# Swapping residues in a nanobody against an HPr family protein

The target is an HPr family phosphocarrier protein from Paenibacillus.

Target sequence: MEKQFTIKNPQGIHARPAGAIMKKATEYANAQIMLEFNGRKVSAKSITGVLTLGMKAGDIITVSAEGDQAAEAIDAVGAVLETVLD

Starting nanobody, numbered sequentially along the chain: QVQLVESGGGLAKPGGSLRLSCVATGTLGEPVQIGWYRQAPGKDRELVAEIIYIDNINYADSVKGRFTISRDDAKNAVYLQMSDLKSEDTAVYYCNIQTVSNRGGRPIIYSYWGQGTRVTVSS

Structure prediction before any mutation:
């Protein structure tokens, strides 16, 4: 199950928004949540994984999840991706 | 040329305390994970405590309530306060800092390790 979201942060996803993404993803303890961009797929629960995607404003990111509350997890993490933090 | 210098290890009795220090020299990038790991003889290295980004702190279950990780950004230092030491805490303790840097618009994660400081807990 997956959805696409657009990065809204004008500075891209640096450490602070990456931390927010990781923190939201960890609220879903029984879901595996992945971010995919440019053929790379990383766990949303890994701050270093999230940072290595190099997401910038306007980039389209695929969020996928498996497990408990997968649909809710996708929407919650995607909302953080589309939030401007700074 | 970043170097992590660990200190504070040594011999302790059960119930005792030690404070480990780790000081980075040189120019560090932006720290995104700071942690202490340990390796007992014949075992794999395991996470003991970590600070992820500013304030997300995690501890191994075996040390919760006994160990406290902290940082002093002005000194580029990381600390591990160990209290109520037990024989199973005997290990070499390693400091790890991971940083992020942009190189030509690509984020690069750098991982730095200290040399280790030995902690021995015995009666």
């Amino acid at each position: 199950m997956e959805k696409q979201f657009t990065i809204k942060n004008p500075q891209g996803i640096h450490a602070r928004p990456a931390g927010a993404i990781m923190k939201k993803a960890t609220e879903y303890a029984n879901a595996q949540i992945m971010l995919e961009f440019n053929g790379r797929k990383v766990s949303a629960k890994s701050i270093t994984g999230v940072l290595t995607l190099g997401m910038k404003a306007g980039d389209i990111i695929t969020v996928s999840a498996e497990g408990d509350q997968a649909a809710e997890a996708i929407d919650a993490v995607g909302a953080v991706l589309e939030t401007v933090l700074d | 040329q970043v170097q992590l210098v660990e200190s504070g290890g040594g011999l302790a009795k059960p119930g005792g305390s030690l404070r480990l220090s780790c000081v980075a020299t040189g120019t560090l990038g932006e720290p995104v994970q700071i942690g202490w790991y340990r390796q007992a003889p014949g075992k794999d290295r395991e996470l003991v405590a970590e600070i992820i980004y500013i304030d997300n702190i995690n501890y191994a279950d075996s040390v919760k309530g006994r160990f406290t990780i902290s940082r002093d950004d002005a000194k580029n230092a990381v600390y591990l306060q160990m209290s109520d030491l037990k024989s199973e805490d005997t290990a070499v303790y390693y400091c790890n800092i991971q940083t992020v840097s942009n190189r030509g618009g690509r984020p690069i994660i750098y991982s730095y390790w200290g040399q280790g400081t030995r902690v021995t807990v015995s009666s």

Every structure and every effect on binding below comes from a computer prediction, and none has been measured.

## Round 1: P31V+Y53D+Q98K

What happens when the binder trades Pro31 in CDR1 for valine, Tyr53 in CDR2 for aspartate and Gln98 in CDR3 for lysine? The starting nanobody, our first parent sequence, has no reliable placement on the target, so these residues have no dependable contacts.

The variant ranks lower and is dropped. Its placement is also uncertain, leaving no contacts to explain why.

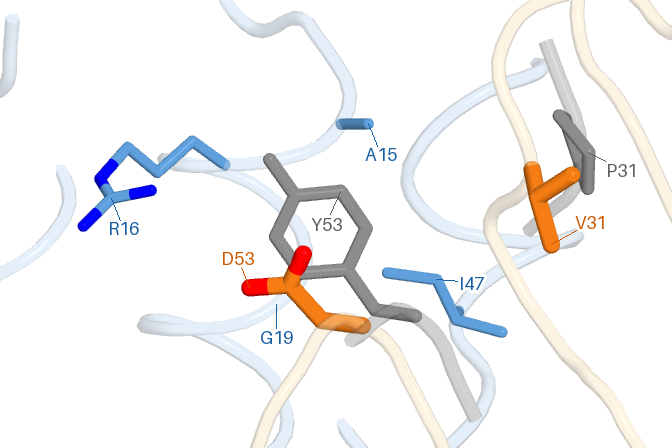
Binder swaps Y53D and P31V with target Ala15, Arg16, Gly19 and Ile47, showing old side chains in gray, new ones in orange and target residues in blue. Only one of the repeated predictions is pictured each time, with dashes for its possible hydrogen bonds; only those that persist from model to model count as bonds in the text.

## Round 2: V32I+Y53R+G105T

How does the binder fare with arginine replacing Tyr53, isoleucine replacing Val32 in CDR1 and threonine replacing Gly105 in CDR3? None of the old residues has an established partner.

It ranks lower, again without settling convincingly on the target. The parent sequence stays.

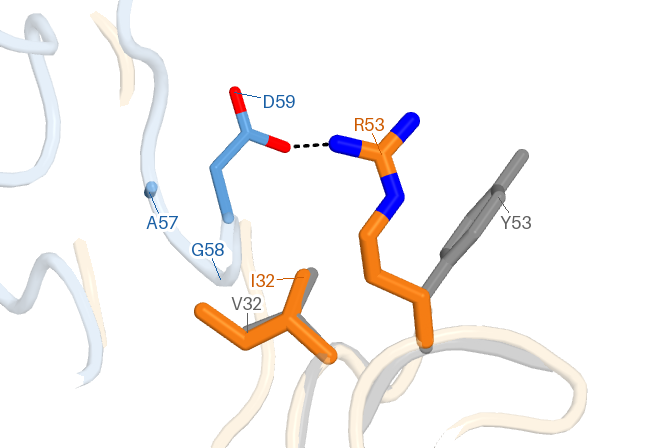
Y53R and V32I with target Ala57, Gly58 and Asp59, the old binder laid onto the new pose.

## Round 3: V32I+I54P+Q98K

Does it matter if V32I and Q98K come with a proline in place of CDR2's Ile54? What the original residues touch is still unknown.

The ranking hardly moves. The binder's position remains unresolved, and the swaps are not kept.

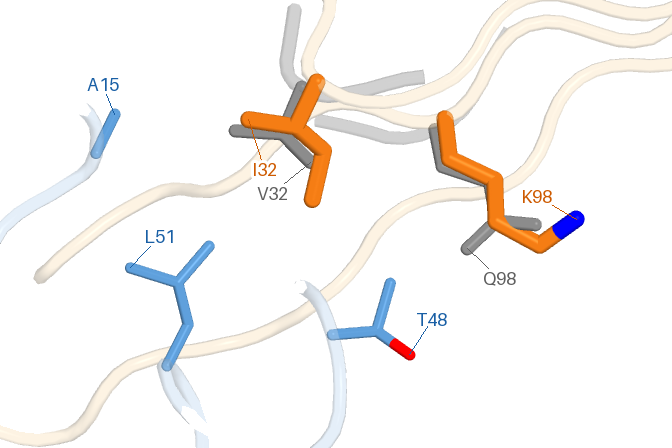
V32I and Q98K with target Ala15, Thr48 and Leu51.

## Round 4: V32I+I52V+N102Y

What if V32I is joined by a smaller valine at Ile52 in CDR2 and an aromatic tyrosine at Asn102 in CDR3? Again, the old residues have no trustworthy contacts.

This design ranks higher and becomes the parent sequence. It also has a credible placement: binder Ile32 rests against target Leu51, and binder Val52 against target Met22 and Ile47. The new Tyr102 lies against target His14 and hydrogen-bonds to the backbone of target Ala15. Nonpolar side chains probably suit this largely hydrophobic, helical face, though no single swap can take the credit.

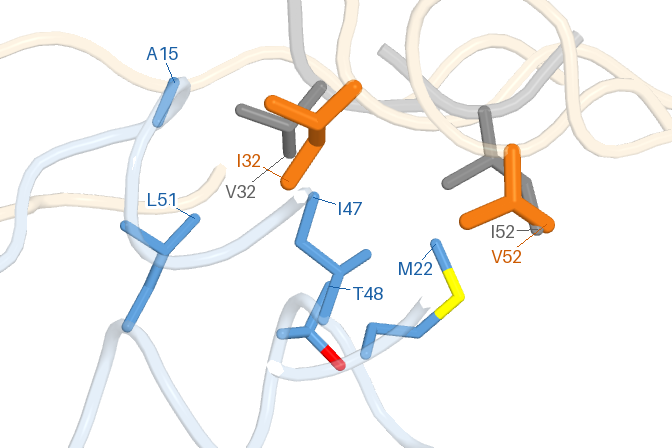
V32I and I52V with target Ala15, Met22, Ile47, Thr48 and Leu51.

## Round 5: Q98N+P107D

What comes of shortening Gln98 to asparagine and turning Pro107 into aspartate? These CDR3 residues only graze target Thr48 and Leu51, respectively.

The result is roughly a tie, so the parent sequence stands. Asn98 remains marginal, while Asp107 hydrogen-bonds to target His14 and sits against target Leu51. Meanwhile, binder Tyr53 loses its packing with target Arg16, and binder Tyr102 its bond to target Ala15. The gains and losses may cancel.

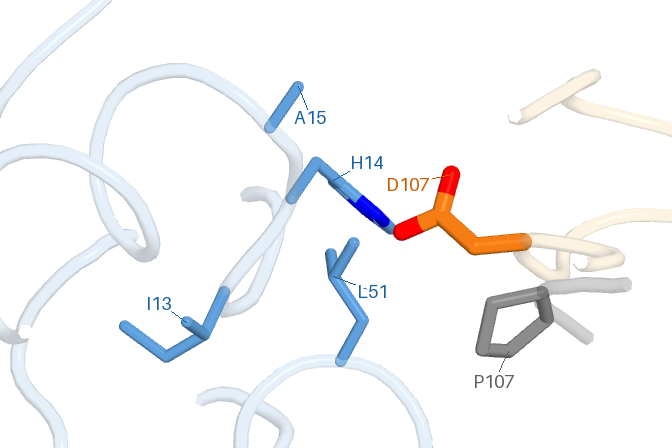
P107D with target Ile13, His14, Ala15 and Leu51.

## Round 6: P107G

And if binder Pro107, with its glancing contact to target Leu51, becomes glycine?

The design ranks far higher, and P107G is carried forward. Gly107 forms a hydrogen bond with target Leu51, backbone to backbone. Binder Tyr102 now reaches that leucine too, the backbone of binder Gly104 bonds to target Lys56, and binder Arg106 comes near the similarly charged target Arg40.

Proline restricts the backbone and lacks an amide hydrogen. Aspartate has that hydrogen but makes no such backbone bond in round 5, so glycine's flexibility and small size are probably what let the loop fit.

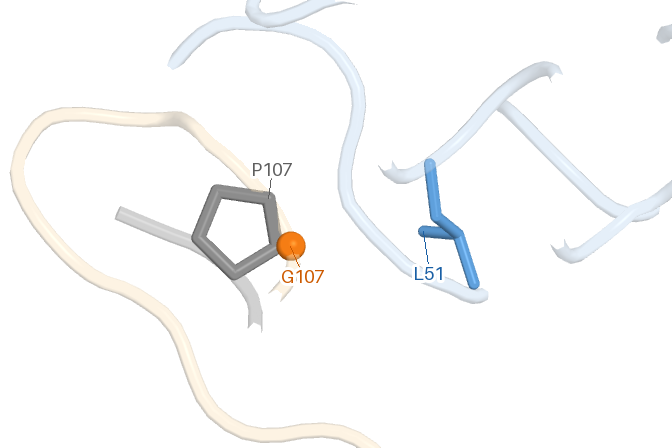
P107G with target Leu51.

## Round 7: Q33L+Y53W+Y102F

How does the binder respond to leucine at CDR1's Gln33, tryptophan at Tyr53 and phenylalanine at Tyr102? The glutamine brushes target Thr48, and Tyr53 covers target Ala15, Gly19 and Ile47. Tyr102 meets target His14 and Leu51 and bonds to the Ala15 backbone.

The variant ranks far lower and is discarded. Leu33 stays peripheral, and Trp53 keeps the old contacts while adding target Arg16. Phe102 retains its packing but, lacking a hydroxyl, loses the hydrogen bond. That loss is a plausible cause, although tryptophan's bulk or the leucine could also contribute.

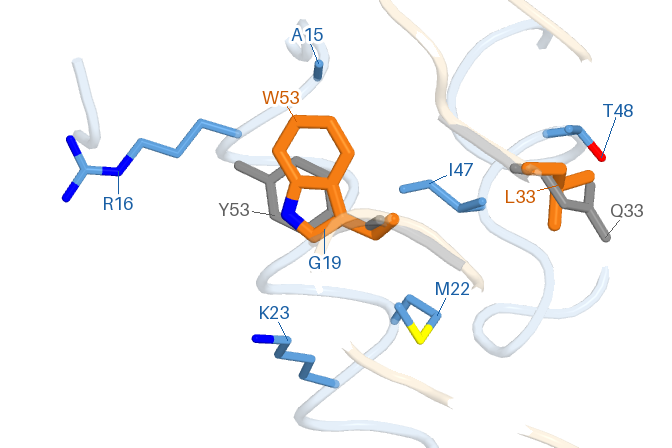
Y53W and Q33L with target residues including Ala15, Arg16, Gly19, Ile47 and Thr48.

## Round 8: N56F+G105A

What do phenylalanine at binder position 56 and alanine at 105 change? Asn56, in CDR2, leans on target Met22, while Gly105 skims target His14, Gly54, Met55 and Lys56.

Together they rank higher, giving a new parent sequence. Phe56 spans target Met22 and Thr26, and Ala105 nestles against target Gly54 and Lys56. Binder Gly104 shifts its backbone bond from target Lys56 to His14, while binder Arg106 and Ile109 stop packing against target Thr52. The added nonpolar surface likely outweighs those losses, but the two swaps' shares cannot be separated.

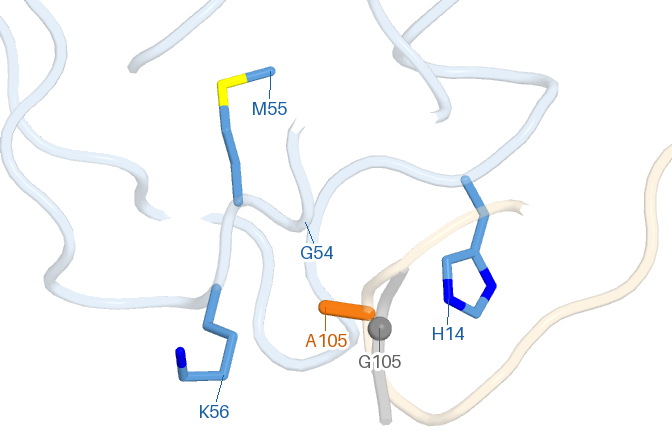
G105A with target His14, Gly54, Met55 and Lys56.

## Round 9: Y53L+F56Y+G107Y

What follows from leucine at binder position 53 and tyrosines at 56 and 107? Tyr53 currently lies across target Ala15, Arg16, Gly19 and Ile47. Phe56 covers target Met22 and Thr26, and Gly107 has its backbone bond to target Leu51.

This combination ranks far lower and is set aside. The prediction can no longer place the binder reliably. Crowding at 107 or the missing ring at 53 could be responsible, but there are no new contacts to check.

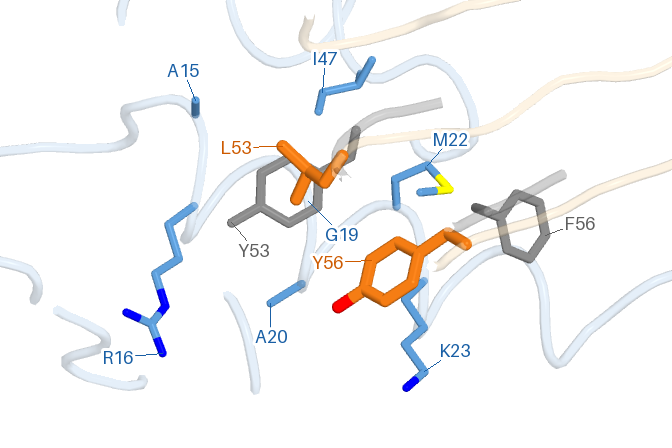
Y53L and F56Y with target residues including Ala15, Arg16, Gly19, Met22 and Ile47.

## Round 10: I32Y

How does tyrosine compare with binder Ile32, which now sits among target Ala15, Ile47 and Leu51?

It ranks far lower, so isoleucine stays. This swap alone is enough to leave the binder without a well-defined position. The likely reason is that a long ring with a polar tip fits poorly in a snug hydrophobic spot.

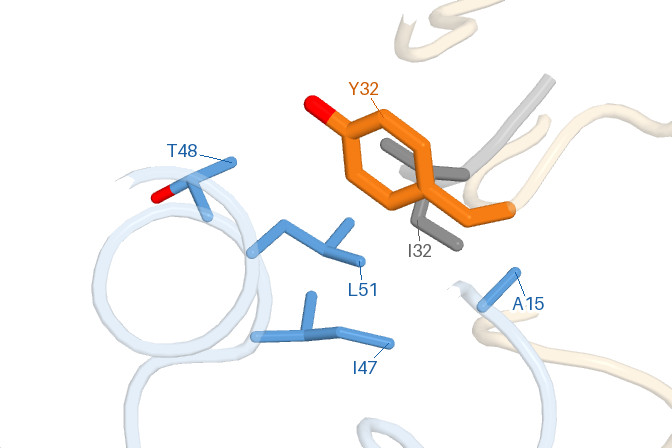
I32Y with target Ala15, Ile47, Thr48 and Leu51.

## Round 11: R106D

Binder Arg106, in CDR3, lies close to another positive residue, target Arg40. What does reversing its charge with aspartate do?

The design ranks lower, and arginine is retained. Asp106 makes no salt bridge with target Arg40 and has only faint contact with target Leu51 and Gly54. The contacts do not explain the drop, a reminder that removing an apparent repulsion need not help.

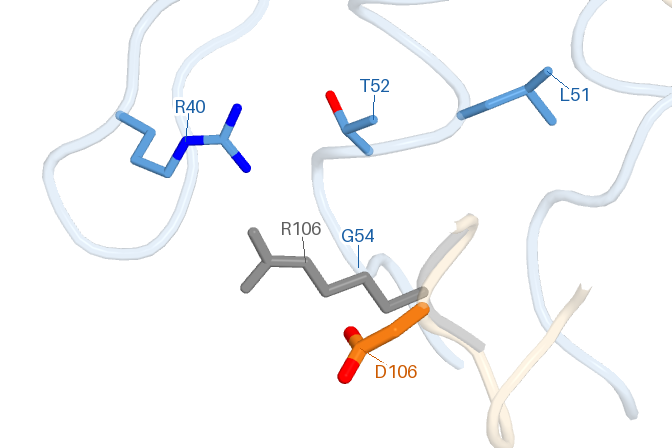
R106D with target Arg40, Leu51, Thr52 and Gly54.

## Round 12: F56K+A105G+G107P

What if binder Phe56 becomes lysine while Ala105 and Gly107 revert to glycine and proline? On the target, the first contacts Met22 and Thr26, the second Gly54 and Lys56, and the third the Leu51 backbone.

The trio ranks far lower and is not adopted. The lysine keeps phenylalanine's partners, but Gly105 and Pro107 make only light contact, and the backbone bond at 107 disappears. Binder Ile32, Tyr102 and Gly104 also lose their links to target Ile47, Leu51 and His14, respectively. Given round 6, proline is the leading suspect.

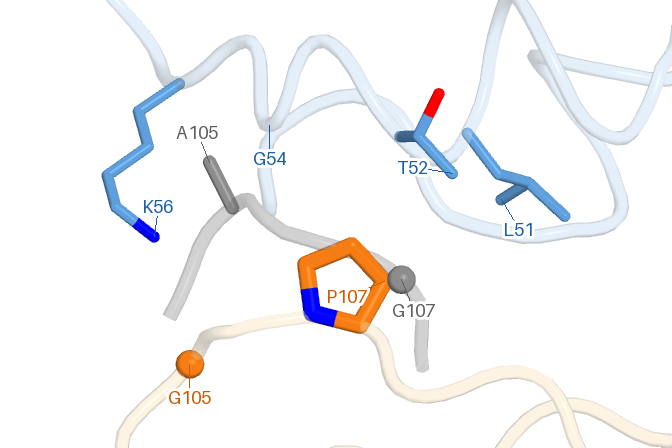
A105G and G107P with target Leu51, Thr52, Gly54 and Lys56, the old binder laid onto the new pose.

## Round 13: E30V+Y53M+I109N

Where does the binder land with valine at 30, methionine at 53 and asparagine at 109? Glu30 in CDR1 just reaches target Ala15, Tyr53 covers the patch around target Gly19, and Ile109 in CDR3 presses against target Thr48 and Leu51.

It ranks far lower than the parent sequence, which is kept. No dependable complex emerges. Giving up both an aromatic ring and a hydrophobic contact may remove too much packing.

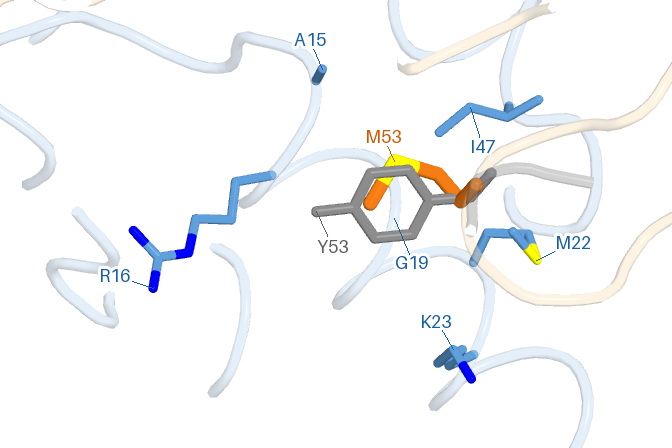
Y53M with target Ala15, Arg16, Gly19, Met22, Lys23 and Ile47.

## Round 14: V52S+Y53L+V100H

What is the effect of serine at binder position 52, leucine at 53 and histidine at 100? Val52 touches target Met22 and Ile47, next to Tyr53 on its patch around target Gly19. Val100, in CDR3, rests on target Leu51.

The variant ranks far lower and goes no further. Its docking is uncertain, so any reason is tentative: polar side chains may be poor partners for the hydrophobic residues the valines cover, and the tyrosine ring is gone too.

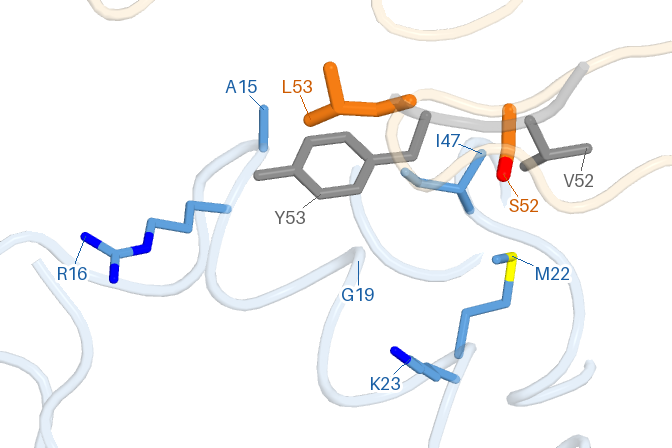
Y53L and V52S with target Ala15, Arg16, Gly19, Met22, Lys23 and Ile47.

## Round 15: A105Y

Binder Ala105 sits against Gly54 and Lys56 in a target loop. Does a much larger tyrosine make a difference?

The two rank about level, and alanine remains. Tyr105 keeps those partners and extends to target Gln11 and Gly12. Binder Arg106 regains target Thr52, but binder Gly104 loses its bond to target His14. There seems to be room here, with the extra packing perhaps offset by the lost bond.

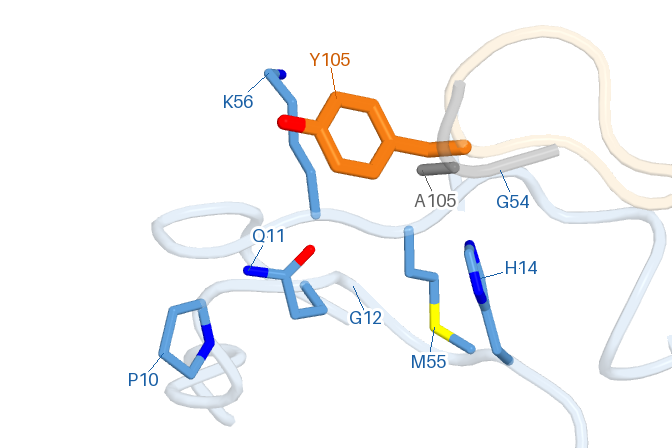
A105Y with target residues including Gln11, Gly12, His14, Gly54 and Lys56.

## Round 16: F56G+Y102E+I109L

What about glycine for binder Phe56, glutamate for Tyr102 and leucine for Ile109? On the target, the phenylalanine covers Met22 and Thr26, the tyrosine engages His14, Ala15 and Leu51, and the isoleucine meets Thr48 and Leu51.

The design ranks far lower, leaving the parent sequence unchanged. It has no reliable placement. Removing two aromatic rings probably matters more than the conservative I109L, though this round cannot tell them apart.

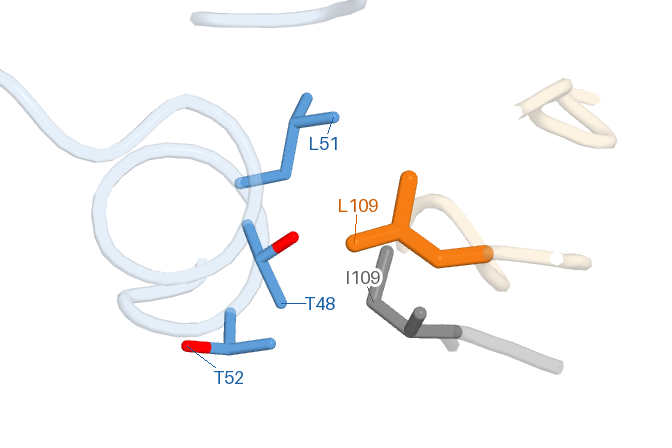
I109L with target Thr48, Leu51 and Thr52.

## The resulting design: V32I+I52V+N56F+N102Y+G105A+P107G

The best design is the one from round 8, which also carries the swaps from rounds 4 and 6. It ranks far higher than the start, and its interface is predicted with confidence.

Final sequence: QVQLVESGGGLAKPGGSLRLSCVATGTLGEPIQIGWYRQAPGKDRELVAEIVYIDFINYADSVKGRFTISRDDAKNAVYLQMSDLKSEDTAVYYCNIQTVSYRGARGIIYSYWGQGTRVTVSS

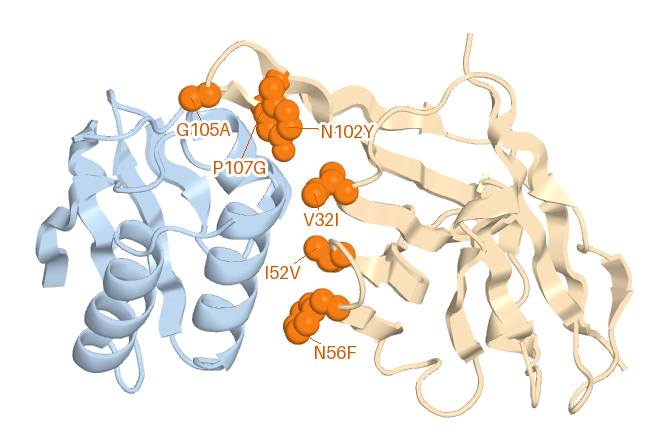
The whole final complex, with the target in pale blue, the binder in pale orange and side chains that differ from the start as orange spheres.

## What this target wants from a binder

The predictions favor hydrophobic cover for the target's helical face around Met22, Ile47 and Leu51. The binder supplies it with compact aliphatic side chains at Ile32, Val52, Val100 and Ile109, and with rings at Tyr53 and Phe56. Binder Tyr102 combines ring packing with a hydrogen bond to the target backbone. Most of these preferences are inferred from combined swaps, and the modelled salt bridge from binder Asp55 to target Lys23 is untested.

The clearest single gain is glycine at binder position 107, which appears to let CDR3 bond to the backbone of target Leu51. Nearby, binder position 105 accepts alanine or tyrosine, and 106 does better with arginine than aspartate despite the neighboring positive charge.

On the binder, the predictions argue against proline at 107 and tyrosine at 32. With less certainty, they also disfavor replacing Tyr53 or Tyr102, or putting polar residues at the aliphatic positions facing the target's hydrophobic patch.